# Side-chain requirements of a minibinder against a BolA-like protein

The target is a BolA-like protein from Mucoromycota: MSLRSLMPMARMAARTSTTAPRTASMIQLRFNSTVVSSTPPASLNEGEKHLYSKLFEKFQPTKLVVEDISGGCGSMYQVEVVSSAFKDLNMVKQHRLVNETLKEEIKGMHGIRLTTKASA

The starting design is a minibinder of 90 residues: MRELSVEELERIFLKRAGKKAGFSPSRILVELLDILEEYGVSPRLAKELLRRVVKRAEKYRKKYPEEYEEFLELAEEFFRELEELERRRQ

The predicted pose of the binder on its target:
Amino acid sequence: MSLRSLMPMARMAARTSTTAPRTASMIQLRFNSTVVSSTPPASLNEGEKHLYSKLFEKFQPTKLVVEDISGGCGSMYQVEVVSSAFKDLNMVKQHRLVNETLKEEIKGMHGIRLTTKASA
Amino acid sequence: MRELSVEELERIFLKRAGKKAGFSPSRILVELLDILEEYGVSPRLAKELLRRVVKRAEKYRKKYPEEYEEFLELAEEFFRELEELERRRQ
């Protein structure tokens, strides 16, 4: 059942990975994976920079992506964190660490989409 | 503290994960995990509570379809881990 609803969500990258946007998307992902610094990217808005800084300090991630997906309103974010802090934790426990770190900020959000992975 | 029934645990869950804004899969399942650890819930009882939580989440399927699918993925992983813990007692 859950796999069937992935089809309407066409957000699976199958189509995007077959065109020129695929190439740009891969470059964007690789750049984010290889360049994680204590200073948030200058392109981020203030809310994104705030979350980025807290997550960087807490998790020392090897990949960190923070995006306001509410058009800059700060009400909905998408976050990806790859960190050794998640080693040996299942996905729900990984999400718990993020929710605890962003406890106050999540109170002001309508939602947050988390992707977490353990790094080596 | 004595072991609570699944009905008592479900009531605690509903008070903690209640009618907050929207439907947040990670927050709901994190709250469930916190309750299971706080009350020392056995894997068998934890599976039953998780089934009840999954059934209650069905009301969000149409309104929050993307979040609902994320919730099912997280819940499936959680359920498999509980099954593994239960089997290790054999």

The site on the target has a helical part, comprising Met91, Val92, Lys93, His95, Arg96, Asn99 and Ile106, and a strand part, comprising Met76 and Gly111 to Leu114. Asn90, Met109 and His110 contribute from loops. The surface thus mixes hydrophobic side chains with polar and positively charged ones, and the starting binder meets it with helices 2 and 4.

All structures and outcomes described here are computed predictions, and no binding has been measured. Each trial is compared with the baseline, the best design up to that point. Mutations always refer to binder residues.

## 1. Phe78 to Val

If Phe78 is mutated to Val, predicted binding falls sharply. In the starting design, this helix 4 ring rests against the target's Val92, whereas the variant cannot be placed reliably on the target. Valine is also hydrophobic, but is probably too short to preserve the contact. The starting design remains the baseline.

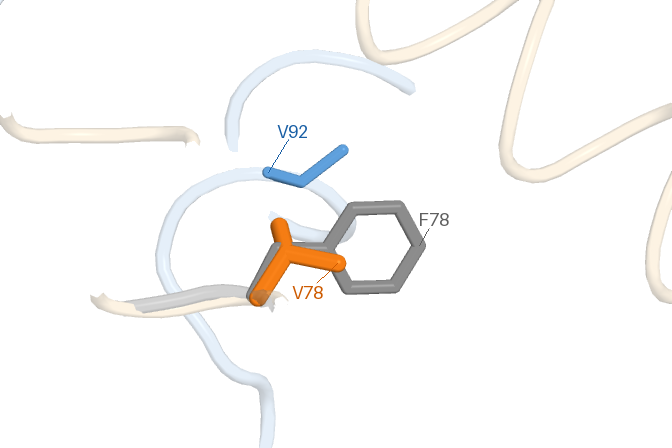
Phe78 to Val beside target Val92, with the variant overlaid on the earlier pose, the old side chain in gray, the new in orange and the target residue in blue. In every panel, a dashed line is a polar contact in that particular model; the description keeps to bonds found in a majority of the models.

## 2. Glu70 to Tyr

Consider next Glu70 to Tyr, which is predicted to help binding. The glutamate, on helix 4, only grazes the target's His95 and Leu114. The tyrosine lies against target Arg113 and forms a hydrogen bond with the backbone of Leu114. The binder also shifts position, and its Ser26 gains a hydrogen bond to target His95. Tyrosine plausibly suits this strand because it offers both a flat surface for the arginine and a hydroxyl for the backbone. The mutation is carried forward.

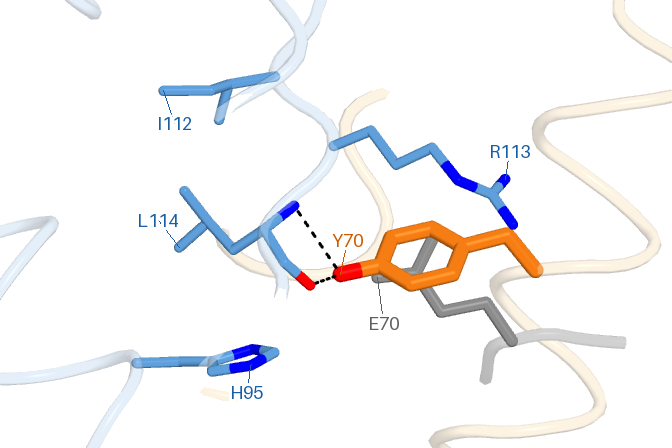
Glu70 to Tyr, with target His95, Ile112, Arg113 and Leu114.

## 3. Ser24 to Asp and Glu73 to Arg

In the computational screen, Ser24 to Asp together with Glu73 to Arg is predicted to strengthen binding. Ser24, in a loop, skims the target's His110, Gly111 and Ile112, while the aspartate settles against Gly111. Position 73, on helix 4, has no persistent target contact in either form. Elsewhere, binder Glu67 recovers a salt bridge to target Arg113 that is also seen in the starting design. A better seated loop may explain the gain, but neither mutation is tested alone. Both enter the baseline.

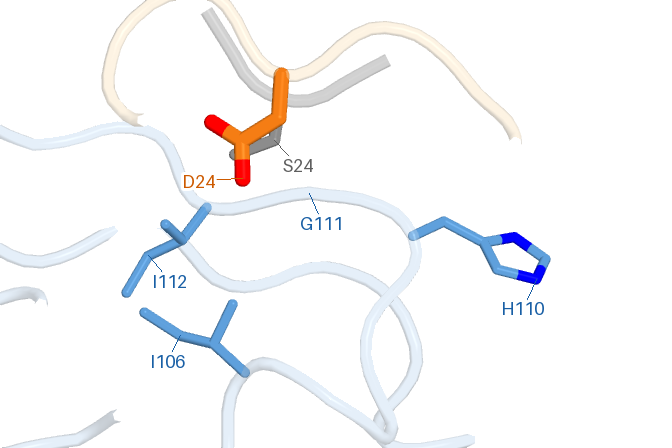
Ser24 to Asp, with target Ile106, His110, Gly111 and Ile112.

## 4. Glu66 to Gln

For Glu66 to Gln, predicted affinity stays close to that of the baseline. Glu66, on helix 4, forms a salt bridge with target Arg113, which the neutral glutamine hardly reaches. This bridge appears dispensable, perhaps because the binder's Glu67 and Tyr70 already engage the same arginine. The mutation is not adopted.

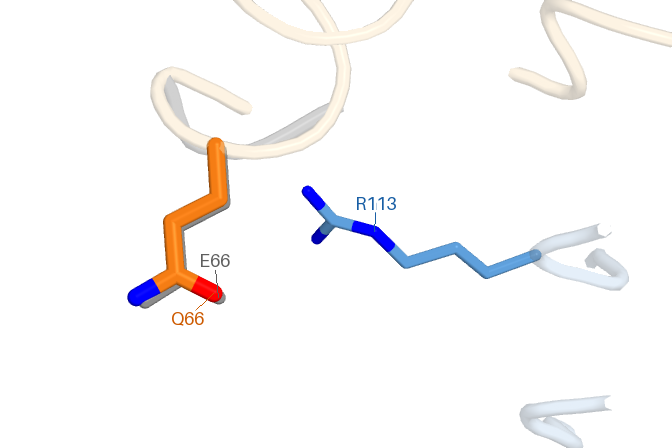
Glu66 to Gln near target Arg113, with the old binder overlaid on the new pose.

## 5. Ser26 to Gln

On mutation of Ser26 to Gln, modelled binding is essentially unchanged. The serine, on helix 2, sits against target His95 and hydrogen bonds to both His95 and Asn99. Glutamine keeps the Asn99 bond but exchanges His95 for contact with the target's Ile112 and Leu114, while binder Lys20 loses its hydrogen bond to the backbone of target Ile106. The gains and losses seem to cancel, and the baseline keeps serine.

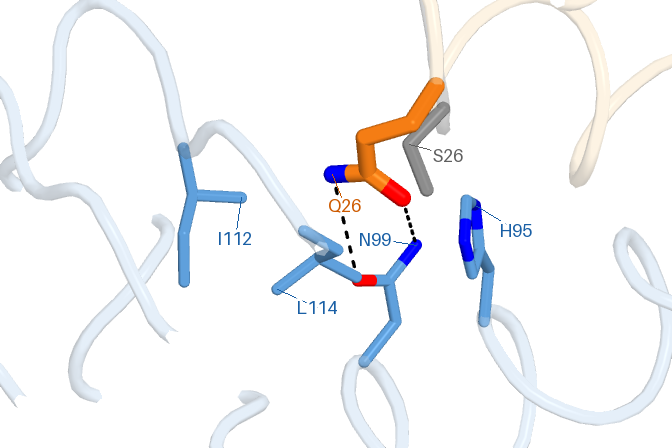
Ser26 to Gln, with target His95, Asn99, Ile112 and Leu114.

## 6. Leu33 to Ile

With Leu33 to Ile in place, the binder is predicted to perform far below the baseline. Leu33, on helix 2, nestles against the target's Val92, Lys93 and Arg96, and no dependable binding arrangement emerges after the change. Isoleucine has the same volume as leucine but branches nearer the backbone, which suggests that this patch selects for shape as well as hydrophobicity. Leucine is retained.

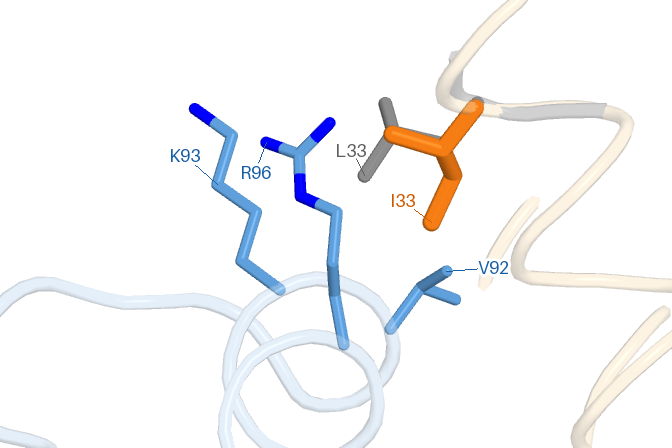
Leu33 to Ile overlaid on the earlier pose, with target Val92, Lys93 and Arg96.

## 7. Lys20 to Glu and Glu67 to Tyr

If Lys20 to Glu and Glu67 to Tyr are made together, predicted binding goes down. Lys20, in a loop, donates hydrogen bonds to the target backbone at Ile106 and Met109. Glutamate cannot donate these bonds and finds no lasting contact. On helix 4, Tyr67 replaces the salt bridge to target Arg113 with packing against Ile69, Met76 and Arg113. The added packing apparently fails to repay the lost polar interactions, although the cost cannot be divided between the mutations. Neither is kept.

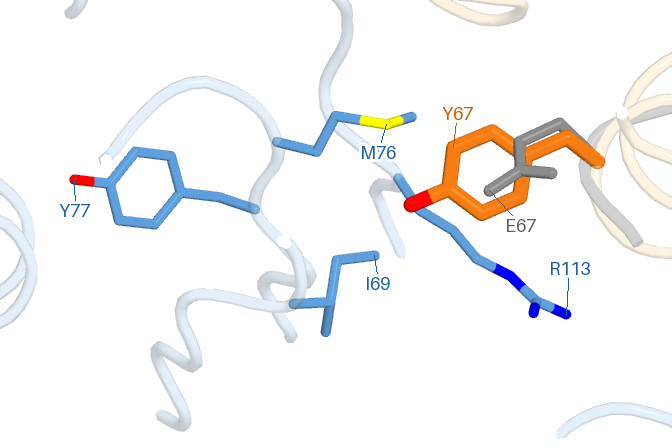
Glu67 to Tyr near target Ile69, Met76, Tyr77 and Arg113, with the old binder overlaid on the new pose.

## 8. Leu33 to Ile and Tyr70 to Ala

Consider Leu33 to Ile combined with Tyr70 to Ala, a pair predicted to hurt binding severely. In the baseline, Leu33 meets the target helix at Val92, Lys93 and Arg96, and Tyr70 meets the strand at Arg113 and Leu114. The variant's placement is uncertain. Alanine lacks both the ring and the hydroxyl of tyrosine, but Ile33 alone already causes a large loss, so the trial says little about position 70. The baseline stands.

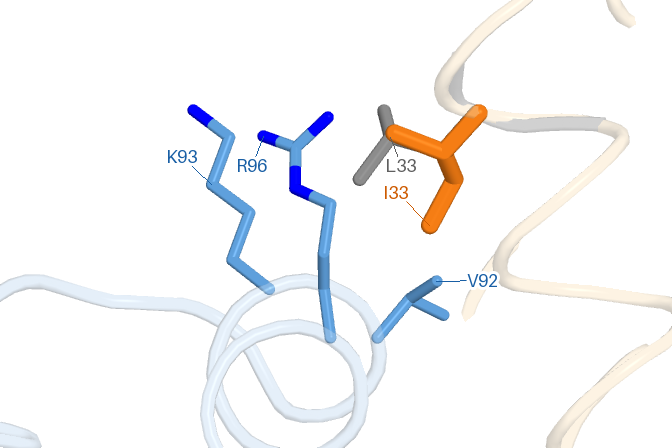
Leu33 to Ile in the double variant, overlaid on the earlier pose beside target Val92, Lys93 and Arg96.

## 9. Leu33 to Phe and Glu66 to Gln

In the screen, Leu33 to Phe with Glu66 to Gln is predicted to weaken binding greatly. Phenylalanine still contacts the target's Val92, Lys93 and Arg96. Gln66 gives up its salt bridge to target Arg113, and this time binder Glu67 loses its bridge too. Because Gln66 alone is tolerated on this baseline, suspicion falls on Phe33 or on the combination. The larger ring may fit poorly despite touching the same residues. Both mutations are discarded.

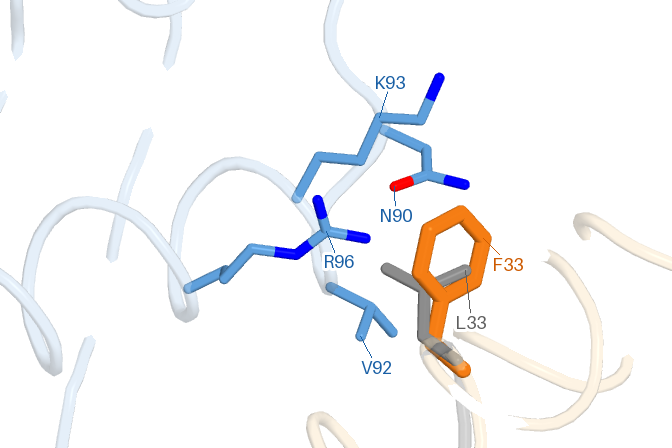
Leu33 to Phe near target Asn90, Val92, Lys93 and Arg96, with the old binder overlaid on the new pose.

## 10. Leu29 to Phe and Asp34 to Ile

For Leu29 to Phe with Asp34 to Ile, computed affinity is much diminished relative to the baseline. Both positions lie on helix 2, where Leu29 contacts target Val92 and Asp34 forms a salt bridge with target Arg96. The variant yields no trustworthy complex. Crowding near Val92 and the loss of a polar partner for Arg96 are both plausible causes. Neither mutation is carried forward.

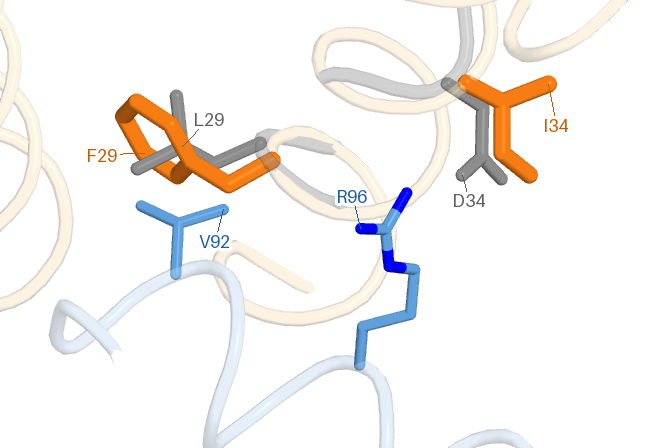
Leu29 to Phe and Asp34 to Ile overlaid on the earlier pose, with target Val92 and Arg96.

## 11. Glu37 to Thr and Leu74 to Phe

On mutation of Glu37 to Thr and Leu74 to Phe, modelled binding drops steeply. Glu37, on helix 2, pairs with the charge of target Arg96, while Leu74, on helix 4, lies against the target's Met91 and His95. The variant's contacts cannot be assigned with confidence. Threonine is short and uncharged, and phenylalanine may be too bulky for the leucine's place, so either could be responsible. The baseline is unchanged.

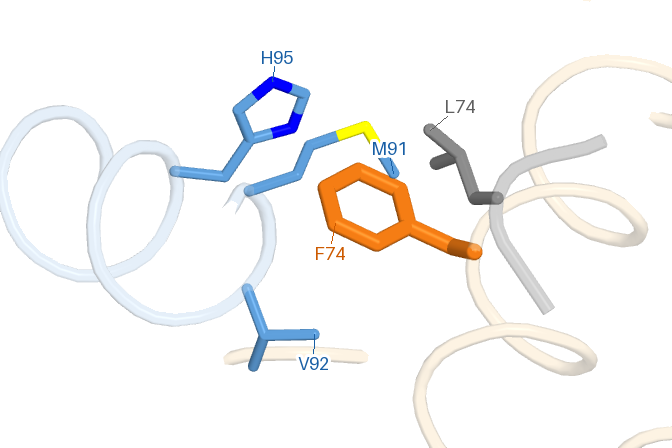
Leu74 to Phe, with target Met91, Val92 and His95.

## 12. Asp34 to Asn and Leu85 to Glu

With Asp34 to Asn and Leu85 to Glu in place, the binder is predicted to outperform the baseline. Asn34 replaces the salt bridge to target Arg96 with a hydrogen bond, so a charge is apparently unnecessary here. Position 85, on helix 4, makes no sustained target contact before or after. Meanwhile, binder Glu67 loses its bridge to target Arg113, and binder Arg73 comes close to that like charge. These changes would ordinarily seem unfavorable, and the contacts do not explain the gain. Both mutations join the baseline, their separate effects unknown.

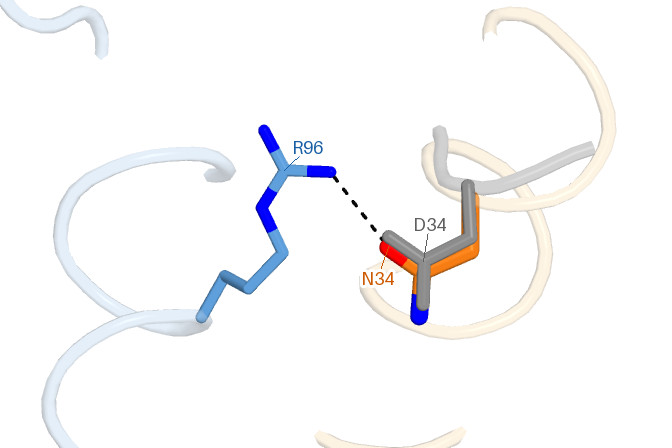
Asp34 to Asn, with target Arg96.

## 13. Ser26 to Leu and Glu37 to Trp

If Ser26 to Leu is combined with Glu37 to Trp, expected binding falls a long way. Both mutations put large hydrophobic groups at polar positions of helix 2, and the variant has no well-defined position on the target. Leucine cannot reproduce the serine's hydrogen bonds to target His95 and Asn99, nor tryptophan the salt bridge to target Arg96. Either loss, or the added bulk, may account for the result. Neither mutation is retained.

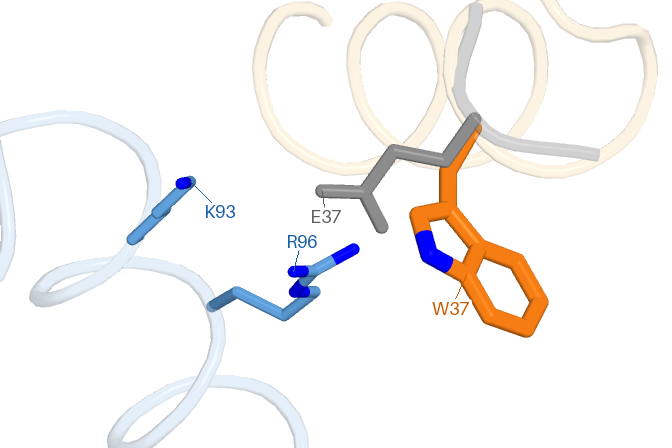
Glu37 to Trp overlaid on the earlier pose, with target Lys93 and Arg96.

## 14. Asn34 to Trp

Turning to Asn34 to Trp, the prediction is that binding suffers greatly. The indole lies against the target's Arg96 and Glu100, but the hydrogen bond to Arg96 is gone. Binder Arg73 is also no longer near target Arg113, yet any relief of repulsion does not rescue the design. Position 34 seems to favor a compact polar group over a broad contact surface, and asparagine stays.

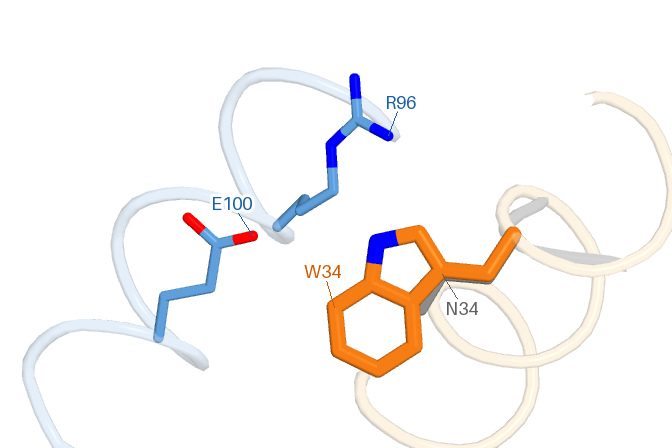
Asn34 to Trp near target Arg96 and Glu100, with the old binder overlaid on the new pose.

## 15. Lys62 to Glu

In the screen, Lys62 to Glu is predicted to leave binding about the same. This helix 3 position has no consistent contact with the target as either residue, which probably explains why reversing its charge matters so little. The baseline keeps lysine.

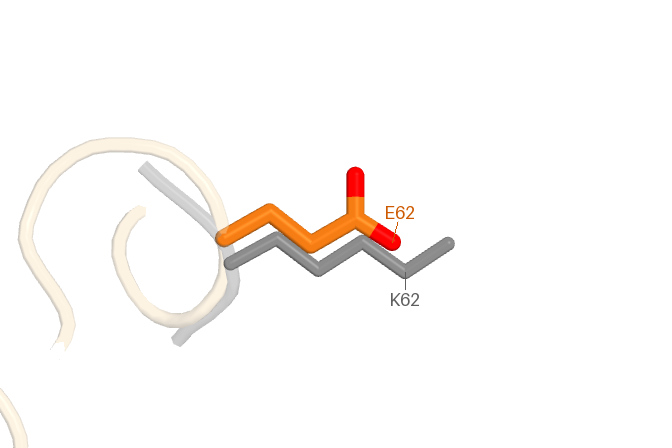
Lys62 to Glu, with no target residue near enough to be drawn.

## 16. Asn34 to Val and Glu66 to Val

For Asn34 to Val with Glu66 to Val, predicted affinity lies far below that of the baseline. Val34 loses the hydrogen bond to target Arg96 and scarcely reaches it. Position 66 only brushes target Arg113 in either form, but binder Tyr70 stops packing against that arginine and binder Arg73 is no longer close to it. The result agrees with the other hydrophobic replacements at position 34, although Val66 may contribute, since valine is poorly suited to helices. Both mutations are rejected.

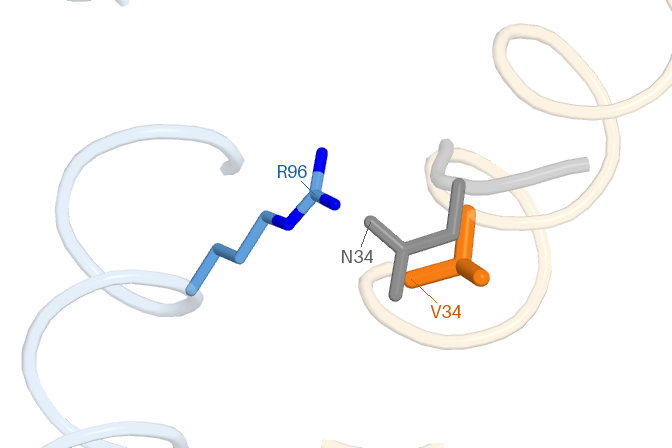
Asn34 to Val, with target Arg96.

## The final design and what the target favors

The best design is that of trial 12, which carries Ser24 to Asp, Asp34 to Asn, Glu70 to Tyr, Glu73 to Arg and Leu85 to Glu. It is predicted to bind far better than the starting design, and its interface is modelled with confidence.

Its sequence is: MRELSVEELERIFLKRAGKKAGFDPSRILVELLNILEEYGVSPRLAKELLRRVVKRAEKYRKKYPEEYEYFLRLAEEFFRELEEEERRRQ

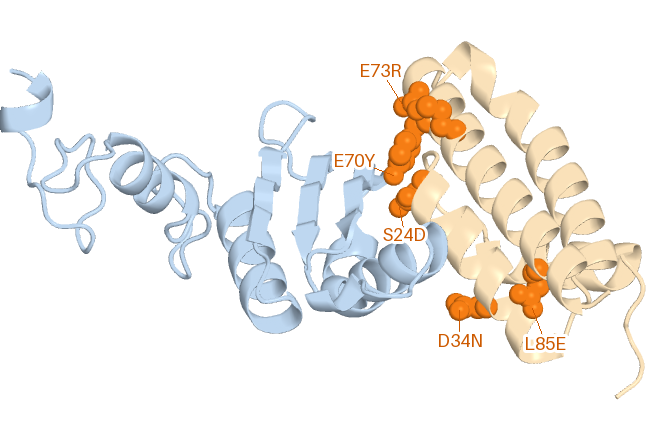
The final complex, with the target in pale blue, the binder in pale orange and the side chains that differ from the start as orange spheres.

Against the target helix, the predictions favor hydrophobic side chains of particular shape: Leu33 against Val92, Lys93 and Arg96, and Phe78 against Val92. The binder's Val30 and Leu74 extend this packing around target His95, although neither is tested alone. At the strand, they favor Tyr70, which engages target Arg113 and the Leu114 backbone and is the only improvement traced to a single mutation.

Around this core, the favored binder residues are polar: Asn34 and Glu37 for target Arg96, serine or glutamine at position 26 for target Asn99, and Lys20 for the target backbone at Met109. Asp24 rests against target Gly111. The evidence for positions 20, 24 and 37 comes only from paired mutations, while Lys62 to Glu and Glu66 to Gln are each tolerated alone.

The predictions argue against shortening Phe78, reshaping Leu33, or replacing the polar partners of target Arg96 with hydrophobic groups. Less directly, they also discourage phenylalanine in place of the binder's Leu29 or Leu74.